Side-chain preferences of a minibinder against a molybdenum cofactor biosynthesis protein

A loop glutamate, paired with both a lysine and an arginine of the binder, was the most distinctive residue of this site on the molybdenum cofactor biosynthesis protein from Natrialbaceae. Around it lay a largely acidic surface, interrupted by leucines and arginines.

Target sequence: MDVDDTDSDGGSEREPGTASDEGGEGTEGADRDATALDDGPDRPLGTAVVTIASSRSLDSDEAGEAIVTALEEAGHELATREHVSPDHDRVQSIVLRLIERDDVDVVITAGATSVEPDDVVIEAVEPLLDKELTAFQDLFTSMAYEEVGTRVLASRTLAGVSEGKPVFCLPGHADAARLGTESIILPEARNLVAVAAPVPEEGEEEEEDDEETDGTAETDDSSR

Starting binder, a helical design of 64 residues: KLTLEEKREYKELIRQVQRARRAAIARGEATSEEAYRNRRRLPPPERPAYTEFLNEFERRVRSR

Modelled complex:
């Protein structure tokens, strides 16, 4: 009753939401000389990778491996890696659960996006996206066309933001997953995470210091 | 084309089903396979209209 069911569901769901400390007090959050070129947070992003395929083994998942390798080479963290069958409700369930995790900044899926009868990922995920990044498909097609010509016609992708977190759905072939991850997602991921950040329950963390209460700010606005 | 509020409702309903399924599995009332197969019949009190809501939600969107 394992693999065909919701193997990945049980595993991820039991992870306690240990508070991942997103304070700027990480080990090296204060040192920015080496990474000042990025347009977003300098911290590693926590990424969830989901392979959707009838295959039941992560050991044979070349697309997932390509994504994970690319994440690590870019200095990001793999928060979790899941495998799920190409079932509409299971895909919706796992994506929503991953979005709820505090240690997940980005969700990337691979597989079941083409036009086979069981290819349901785009239809399952699209209703979950609050905003769609429609340019992603245009960029992917443009870049993939250089490699495979008109065979890109069947290569569907999806990208968007759900509850403040970017979500990307890639084809299941290793070359396509690598292309989408290395050439499109990773160059933009830090900025997308920053601009998509959730509603400010943390708006109270804004630097609304109490300096206004004392005459310290009376002569000089630059202190703000 | 779903509005932002309709997407929020849709996601909340999916989460309610997930919670009911996990609870049934945890109580030993279903295996993961049984819970998936019966996802539209999980306990009515927690999801009394989930299937009907999803079907009506989709009809509402398509009729616009």
């Amino acid at each position: 009753m394992d693999v065909d069911d919701t193997d990945s569901d049980g595993g991820s769901e039991r992870e306690p939401g240990t508070a991942s400390d997103e304070g700027g007090e990480g080990t090296e959050g204060a040192d920015r000389d080496a990474t000042a070129l990025d347009d977003g947070p300098d911290r590693p992003l926590g990424t969830a990778v989901v392979t959707i395929a009838s295959s039941r083994s992560l050991d044979s998942d070349e697309a997932g491996e390509a994504i994970v390798t690319a994440l690590e080479e870019a200095g990001h963290e793999l928060a979790t890696r899941e495998h799920v069958s190409p079932d509409h409700d299971r895909v919706q369930s796992i994506v929503l659960r991953l979005i709820e995790r505090d240690d997940v900044d980005v969700v990337i899926t691979a597989g079941a996006t083409s036009v086979e009868p069981d290819d349901v990922v785009i239809e399952a995920v699209e209703p979950l996206l609050d905003k769609e990044l429609t340019a992603f498909q245009d960029l992917f097609t443009s870049m993939a066309y250089e490699e495979v010509g008109t065979r890109v016609l069947a290569s569907r992708t999806l990208a968007g933001v759900s509850e403040g977190k970017p979500v990307f759905c890639l084809p299941g072939h290793a070359d396509a997953a690598r292309l989408g991850t290395e050439s499109i997602i990773l160059p933009e991921a830090r900025n997308l995470v920053a601009v998509a950040a959730p509603v400010p329950e943390e708006g109270e963390e804004e630097e609304e210091d109490d300096e206004e209460t004392d005459g310290t700010a009376e002569t000089d606005d630059s202190s703000r | 084309k779903l509005t932002l509020e309709e997407k929020r409702e849709y996601k909340e309903l999916i989460r309610q089903v997930q919670r009911a399924r996990r609870a049934a599995i945890a109580r030993g009332e279903a295996t993961s396979e049984e819970a998936y197969r019966n996802r539209r019949r999980l306990p009515p009190p927690e999801r009394p209209a989930y299937t009907e809501f999803l079907n009506e939600f989709e009809r509402r969107v398509r009729s616009r």

That glutamate, Glu163, faced the binder's first helix, which supplied most of the interface. The second helix and the loop after it met the target around Asp87, Asp89 and Arg90. All structures and binding outcomes here were computed, not measured. Each design was made from the best one so far, called the incumbent, and compared with it.

1. Glu33Asp shortened an acidic residue in the binder's second helix that only grazed target Arg90. The design scored level with the starting binder, which remained the incumbent. The binder shifted on the target, and Asp33 made no lasting contact, suggesting that the original touch had contributed little.

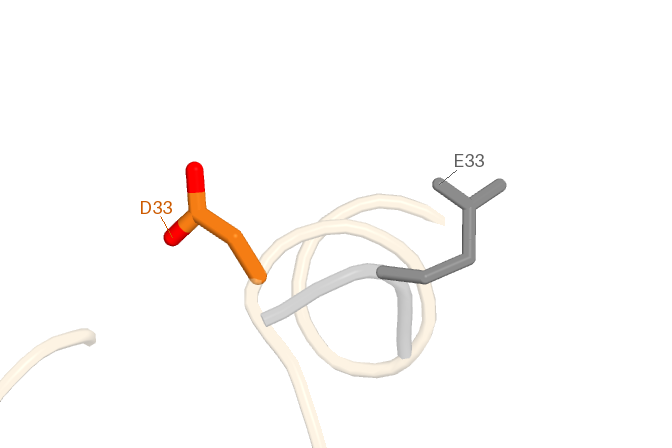
Glu33Asp, with the old binder laid onto the new pose, shows the old side chain in gray and the new in orange, while target residues, blue in the close-ups, are too distant to appear. Dashes in these pictures mark polar contacts in a single prediction; a bond that most other predictions lack is treated as absent in the text.

2. Ser32Gln lengthened the neighboring second-helix residue, which had no stable contact with the target. Predicted binding was essentially unchanged, and the mutation was not kept. In a shifted pose, Gln32 brushed target Arg90 and binder Arg21 formed a salt bridge with target Asp89, apparently without net benefit.

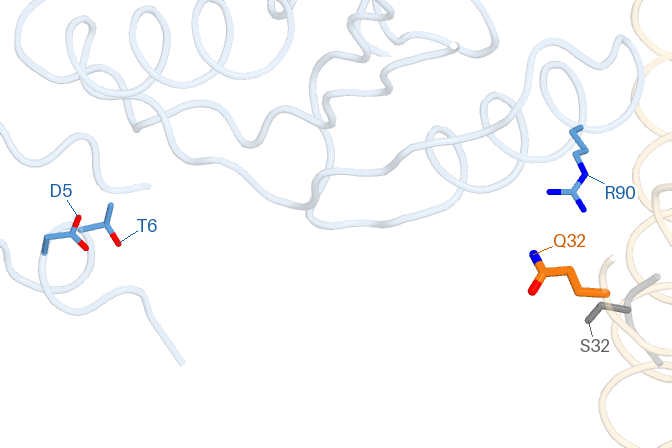
Ser32Gln is shown with target Asp5, Thr6 and Arg90.

3. Lys11Thr replaced a first-helix lysine that lay against target Leu96, Leu128 and Glu163, formed salt bridges with Asp130 and Glu163, and hydrogen-bonded to Ser162 and the Leu128 backbone. The design scored below the incumbent and was dropped. No reliable pose emerged, but threonine was probably too short to cross the leucines, and it had no charge to offer the acids.

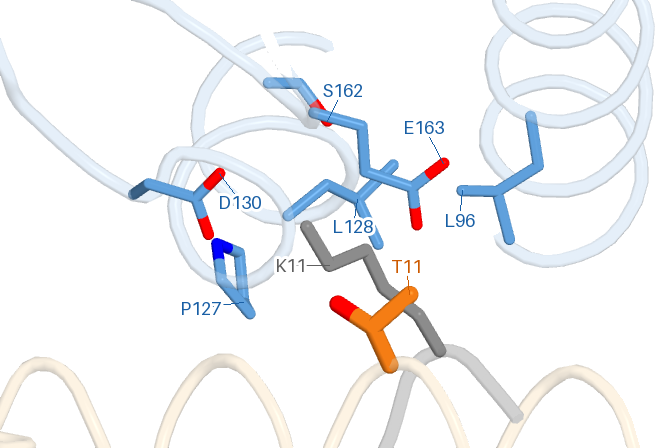
Lys11Thr is shown among target Leu96, Leu128, Asp130, Ser162 and Glu163.

4. Ile14Gln put a polar amide in place of a first-helix isoleucine that rested on target Gln92 and Leu96. Predicted binding was weaker, so isoleucine stayed. The variant could not be placed with confidence. A likely cost was the loss of nonpolar packing against Leu96, since burying an amide is unfavorable unless it finds hydrogen-bond partners.

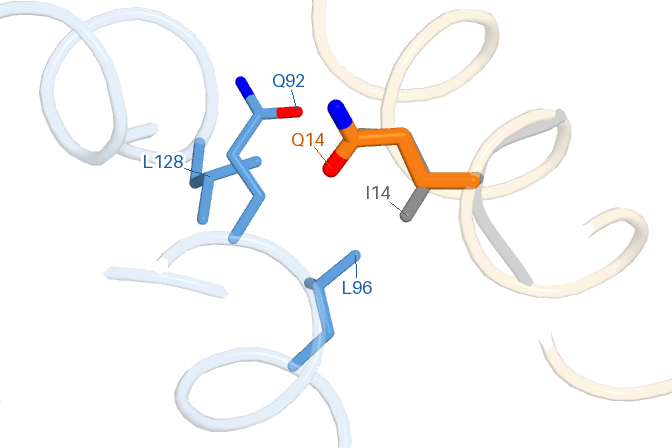
Ile14Gln is laid onto the earlier pose beside target Gln92, Leu96 and Leu128.

5. Arg15Ser removed a first-helix arginine that packed against target Glu100 and formed salt bridges with it and Glu163. The mutation was predicted to diminish binding and was discarded. Its pose was uncertain, though a small, neutral serine presumably could not replace a long cation spanning those glutamates.

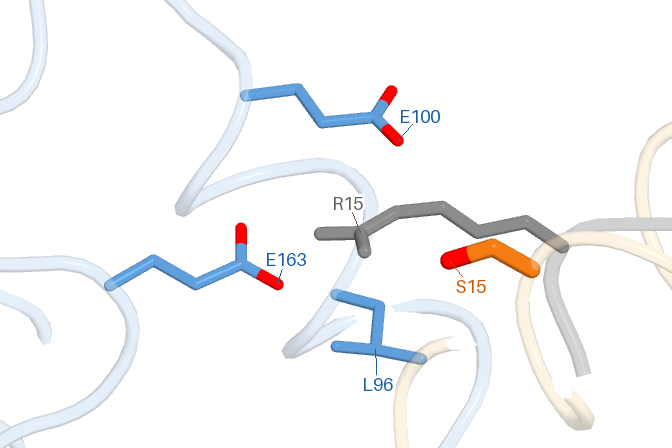
Arg15Ser is laid onto the earlier pose beside target Leu96, Glu100 and Glu163.

6. Lys7Met altered a first-helix lysine that paired with target Glu126, leaned on Pro127 and hydrogen-bonded to the Leu129 backbone. This design scored below the incumbent, and lysine was retained. There was no dependable pose to inspect. Because methionine keeps much of lysine's length, the result pointed to the charged, hydrogen-bonding tip as the useful part.

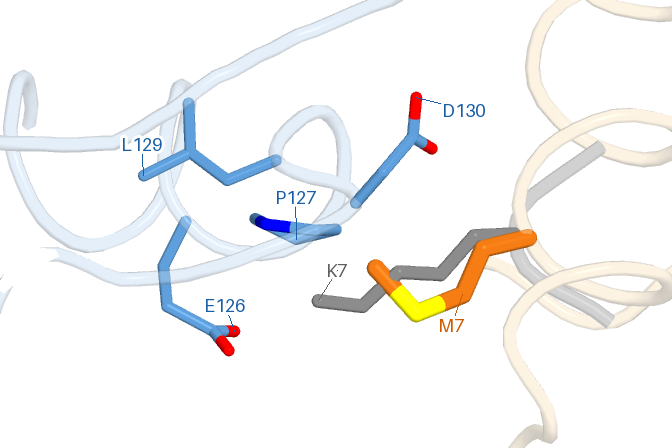
Lys7Met is laid onto the earlier pose near target Glu126, Pro127, Leu129 and Asp130.

7. Tyr36Phe took the hydroxyl off a second-helix tyrosine that hydrogen-bonded to target Asp87 and lay against Arg90. Predicted binding stayed about the same, leaving the incumbent in place. Phe36 lost the hydrogen bond but kept the packing on Arg90, so the hydroxyl appeared dispensable.

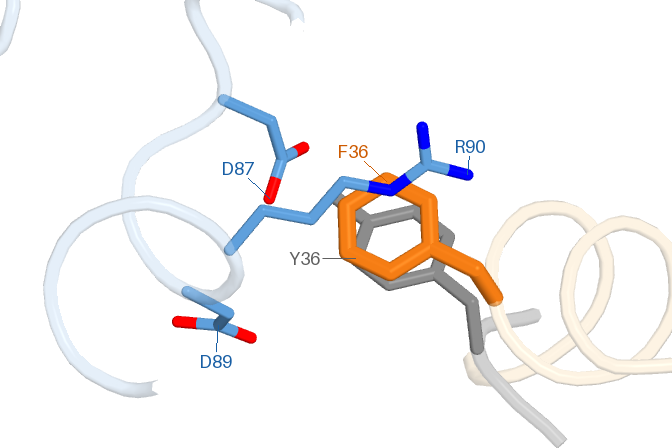
Tyr36Phe is shown with target Asp87, Asp89 and Arg90.

8. Gln18Asp introduced an acid where a first-helix glutamine had hydrogen-bonded to the backbone of target Ser93. The design scored above the incumbent and replaced it. Asp18 packed against Ser93 and formed a salt bridge with target Arg97. The pose also shifted: binder Arg21 paired with target Asp89, binder Tyr36 settled against the same aspartate, and binder Ser32 gained a backbone hydrogen bond with target Arg90. Matching a local positive charge on an otherwise acidic surface probably helped to seat the binder.

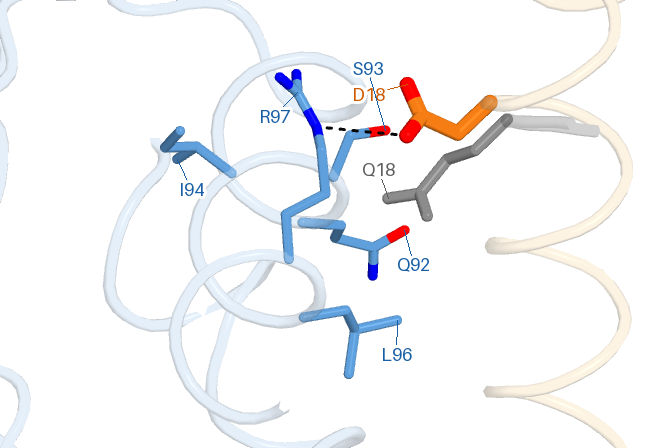
Gln18Asp is shown with target Gln92, Ser93, Leu96 and Arg97.

9. Ser32Glu changed the second-helix serine, which now held target Arg90 through hydrogen bonds, including a backbone one. The design scored about even with the incumbent and was not adopted. Glu32 formed a salt bridge with Arg90 instead, seemingly exchanging one polar interaction for another of similar worth.

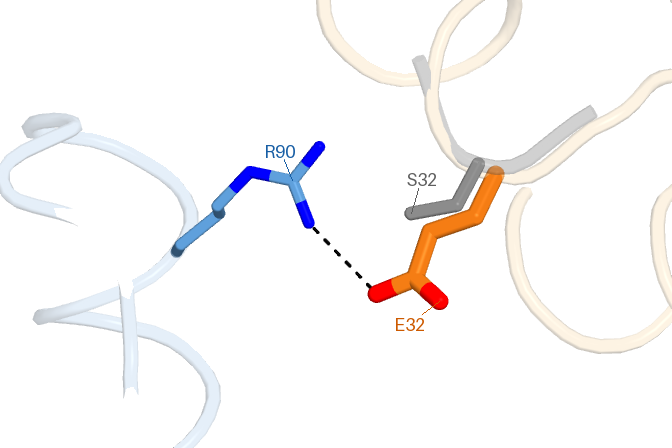
Ser32Glu is shown beside target Arg90.

10. Lys11Arg placed a different cation at the first-helix position that reached across target Leu96 and Leu128 to Asp130, Ser162 and Glu163. Predicted binding hardly moved, and lysine stayed. Arginine preserved the packing, the salt bridges and the bond to the Leu128 backbone, losing only the bond to Ser162. Taken with the threonine result, this suggested a need for length and positive charge.

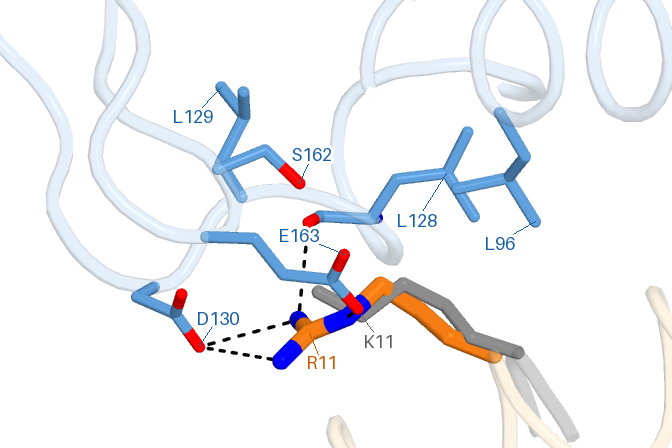
Lys11Arg, with the old binder laid onto the new pose, is shown among target Leu96, Leu128, Asp130, Ser162 and Glu163.

11. Pro45Gly replaced a proline in a binder loop that had no persistent contact with the target. Predicted binding was much stronger, and Gln18Asp+Pro45Gly became the incumbent. Gly45 had no such contact either, so the interface did not explain the gain. Glycine allows backbone angles that proline forbids, and it may have let the loop relax.

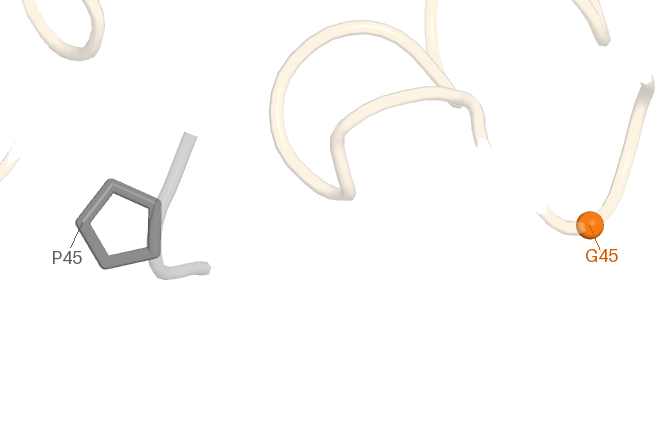
Pro45Gly is shown with the old binder laid onto the new pose and no target residue in range.

12. Tyr36Glu substituted an acid for the second-helix ring, which by now rested on target Asp89 and Arg90. The design scored far below the incumbent and was rejected. Glu36 sat near the like-charged target Asp87, and the pose moved. Binder Asp18 and Ser32 lost hydrogen bonds to target Ser93 and Arg90, respectively, and binder Arg21 lost its salt bridge with Asp89. Charge repulsion likely compounded the loss of the ring.

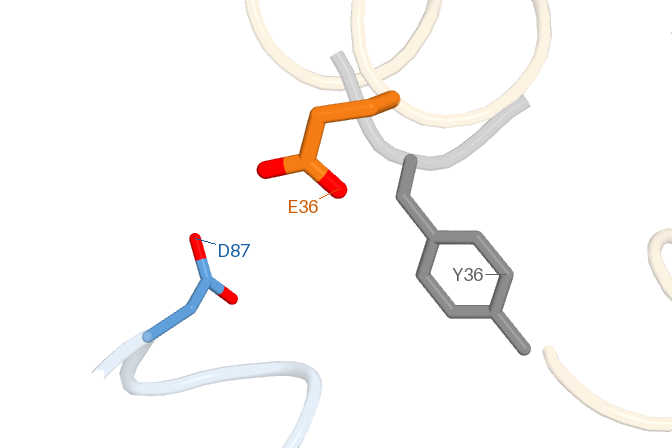
Tyr36Glu, with the old binder laid onto the new pose, is shown beside target Asp87.

13. Phe53Pro changed a residue in the binder's third helix that made no sustained contact with the target. The mutation was predicted to boost binding and was carried forward with Gln18Asp+Pro45Gly. Pro53 also stayed off the interface, while binder Arg39 gained packing against target Asp89. Proline tends to bend or break helices, so an indirect change in the binder's shape was possible, but the cause remained unclear.

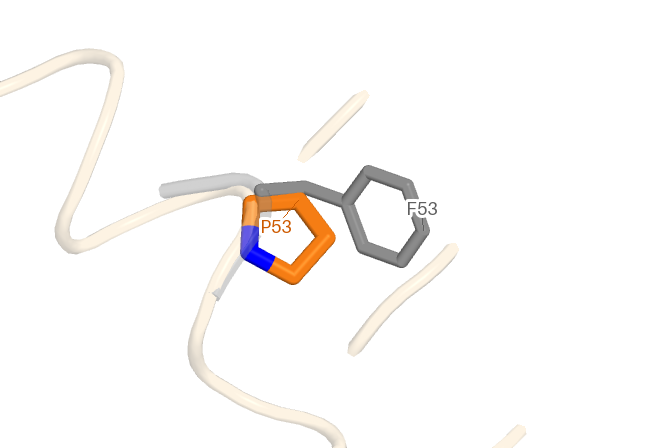
Phe53Pro is shown with no target residue near enough to draw.

14. Tyr36Gln put a neutral amide in place of the ring lying on target Asp89 and Arg90. Predicted binding was weaker, and the incumbent stood. Gln36 touched and hydrogen-bonded to Arg90, and binder Asn38 gained a bond to target Asp87. However, the binder lost the hydrogen bond from Asp18 to target Ser93, the salt bridge from Arg21 to target Asp89, and the packing of Arg22 on target Arg97. New hydrogen bonds apparently could not make up for the ring's support.

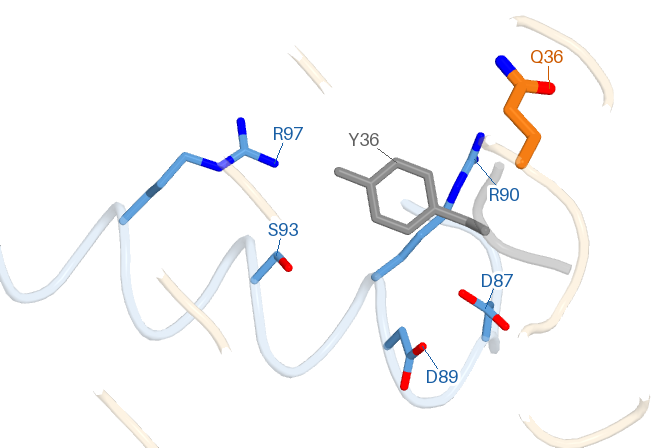
Tyr36Gln is shown with target Asp87, Asp89, Arg90, Ser93 and Arg97.

15. Tyr36Met exchanged the same ring on target Asp89 and Arg90 for a flexible, nonpolar chain. The design scored below the incumbent and was set aside. Met36 packed only against Arg90, and binder Asp18, Arg21 and Arg22 lost the same contacts as with glutamine. Since only phenylalanine had matched tyrosine, albeit in an earlier background, a flat aromatic face seemed to matter more than hydrophobicity alone.

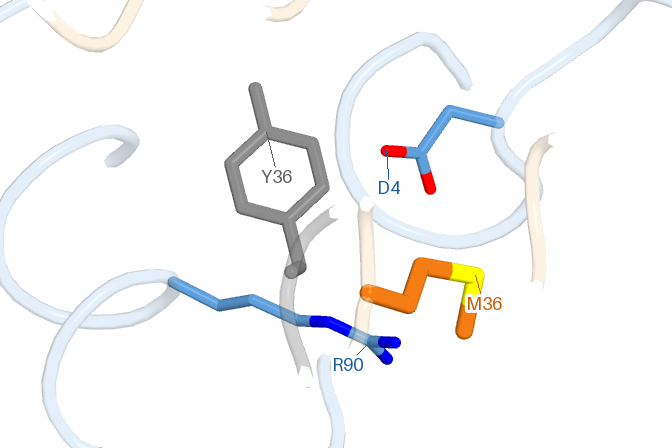
Tyr36Met, with the old binder laid onto the new pose, is shown with target Asp4 and Arg90.

16. Asn38Gly removed a side chain in the loop after the binder's second helix, where it had no regular target partner. The mutation was predicted to diminish binding and was not kept. Gly38 found no partner either, while binder Tyr36 left target Asp89 and hydrogen-bonded to target Arg97. Added flexibility here may have unsettled the nearby ring.

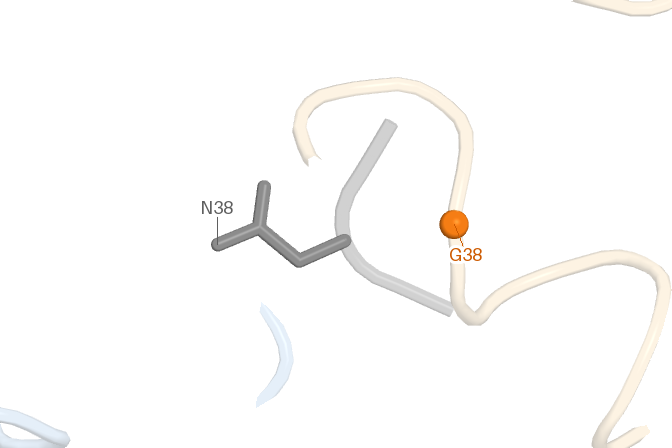
Asn38Gly is shown with no target residue within drawing distance.

17. Arg41Glu reversed the charge of a binder loop residue that formed a salt bridge with target Asp118. The design scored on a par with the incumbent, which was retained. Glu41 had no lasting target contact. The lost bridge was probably worth little, as is common for ion pairs exposed to water.

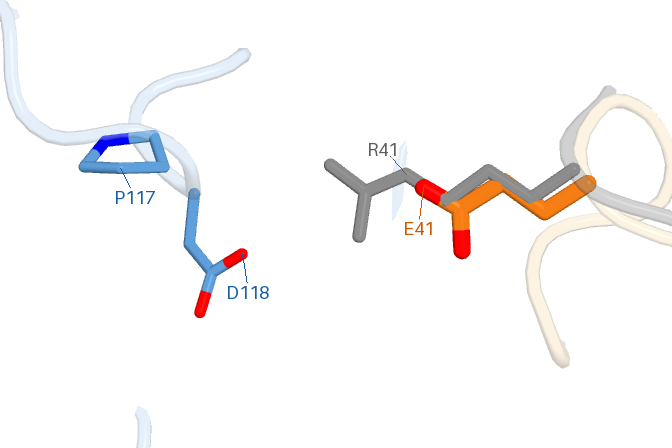
Arg41Glu is shown with target Pro117 and Asp118.

The best design overall was Gln18Asp+Pro45Gly+Phe53Pro. It scored far above the starting binder, and its interface was predicted with confidence.

Final sequence: KLTLEEKREYKELIRQVDRARRAAIARGEATSEEAYRNRRRLPPGERPAYTEPLNEFERRVRSR

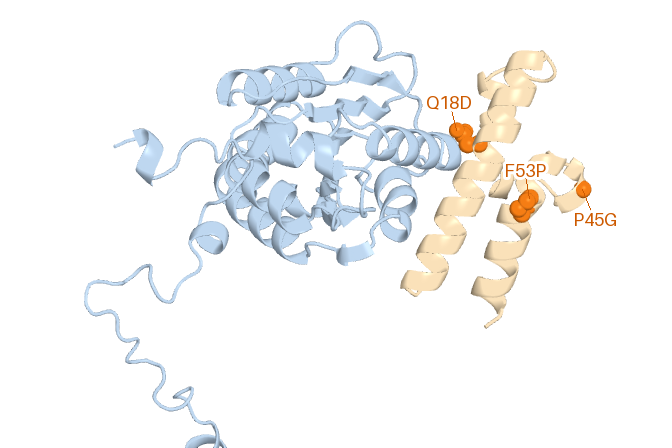
The whole final complex is shown with the target in pale blue, the binder in pale orange and the side chains that differ from the start as orange spheres.

The predictions favored a first helix that matched the target's chemistry position by position. Long cations at binder positions 7, 11 and 15 faced the acidic region containing target Glu100, Glu126, Asp130 and Glu163, with either lysine or arginine serving at 11. Nonpolar Ile14 on the binder covered target Leu96, and an aspartate at position 18 met target Arg97. On the second helix, an aromatic ring was preferred at position 36, against target Arg90, where it appeared to support neighboring polar contacts. Binder positions 32, 33 and 41 tolerated the substitutions tried.

Away from the interface, the predictions favored glycine at binder position 45 and proline at 53, for reasons the contacts left unresolved. They did not favor loop flexibility in general, since glycine at 38 scored below asparagine. They also argued against removing the positive charges at 7, 11 and 15, making position 14 polar, and replacing the ring at 36 with a flexible chain, above all an acid next to target Asp87.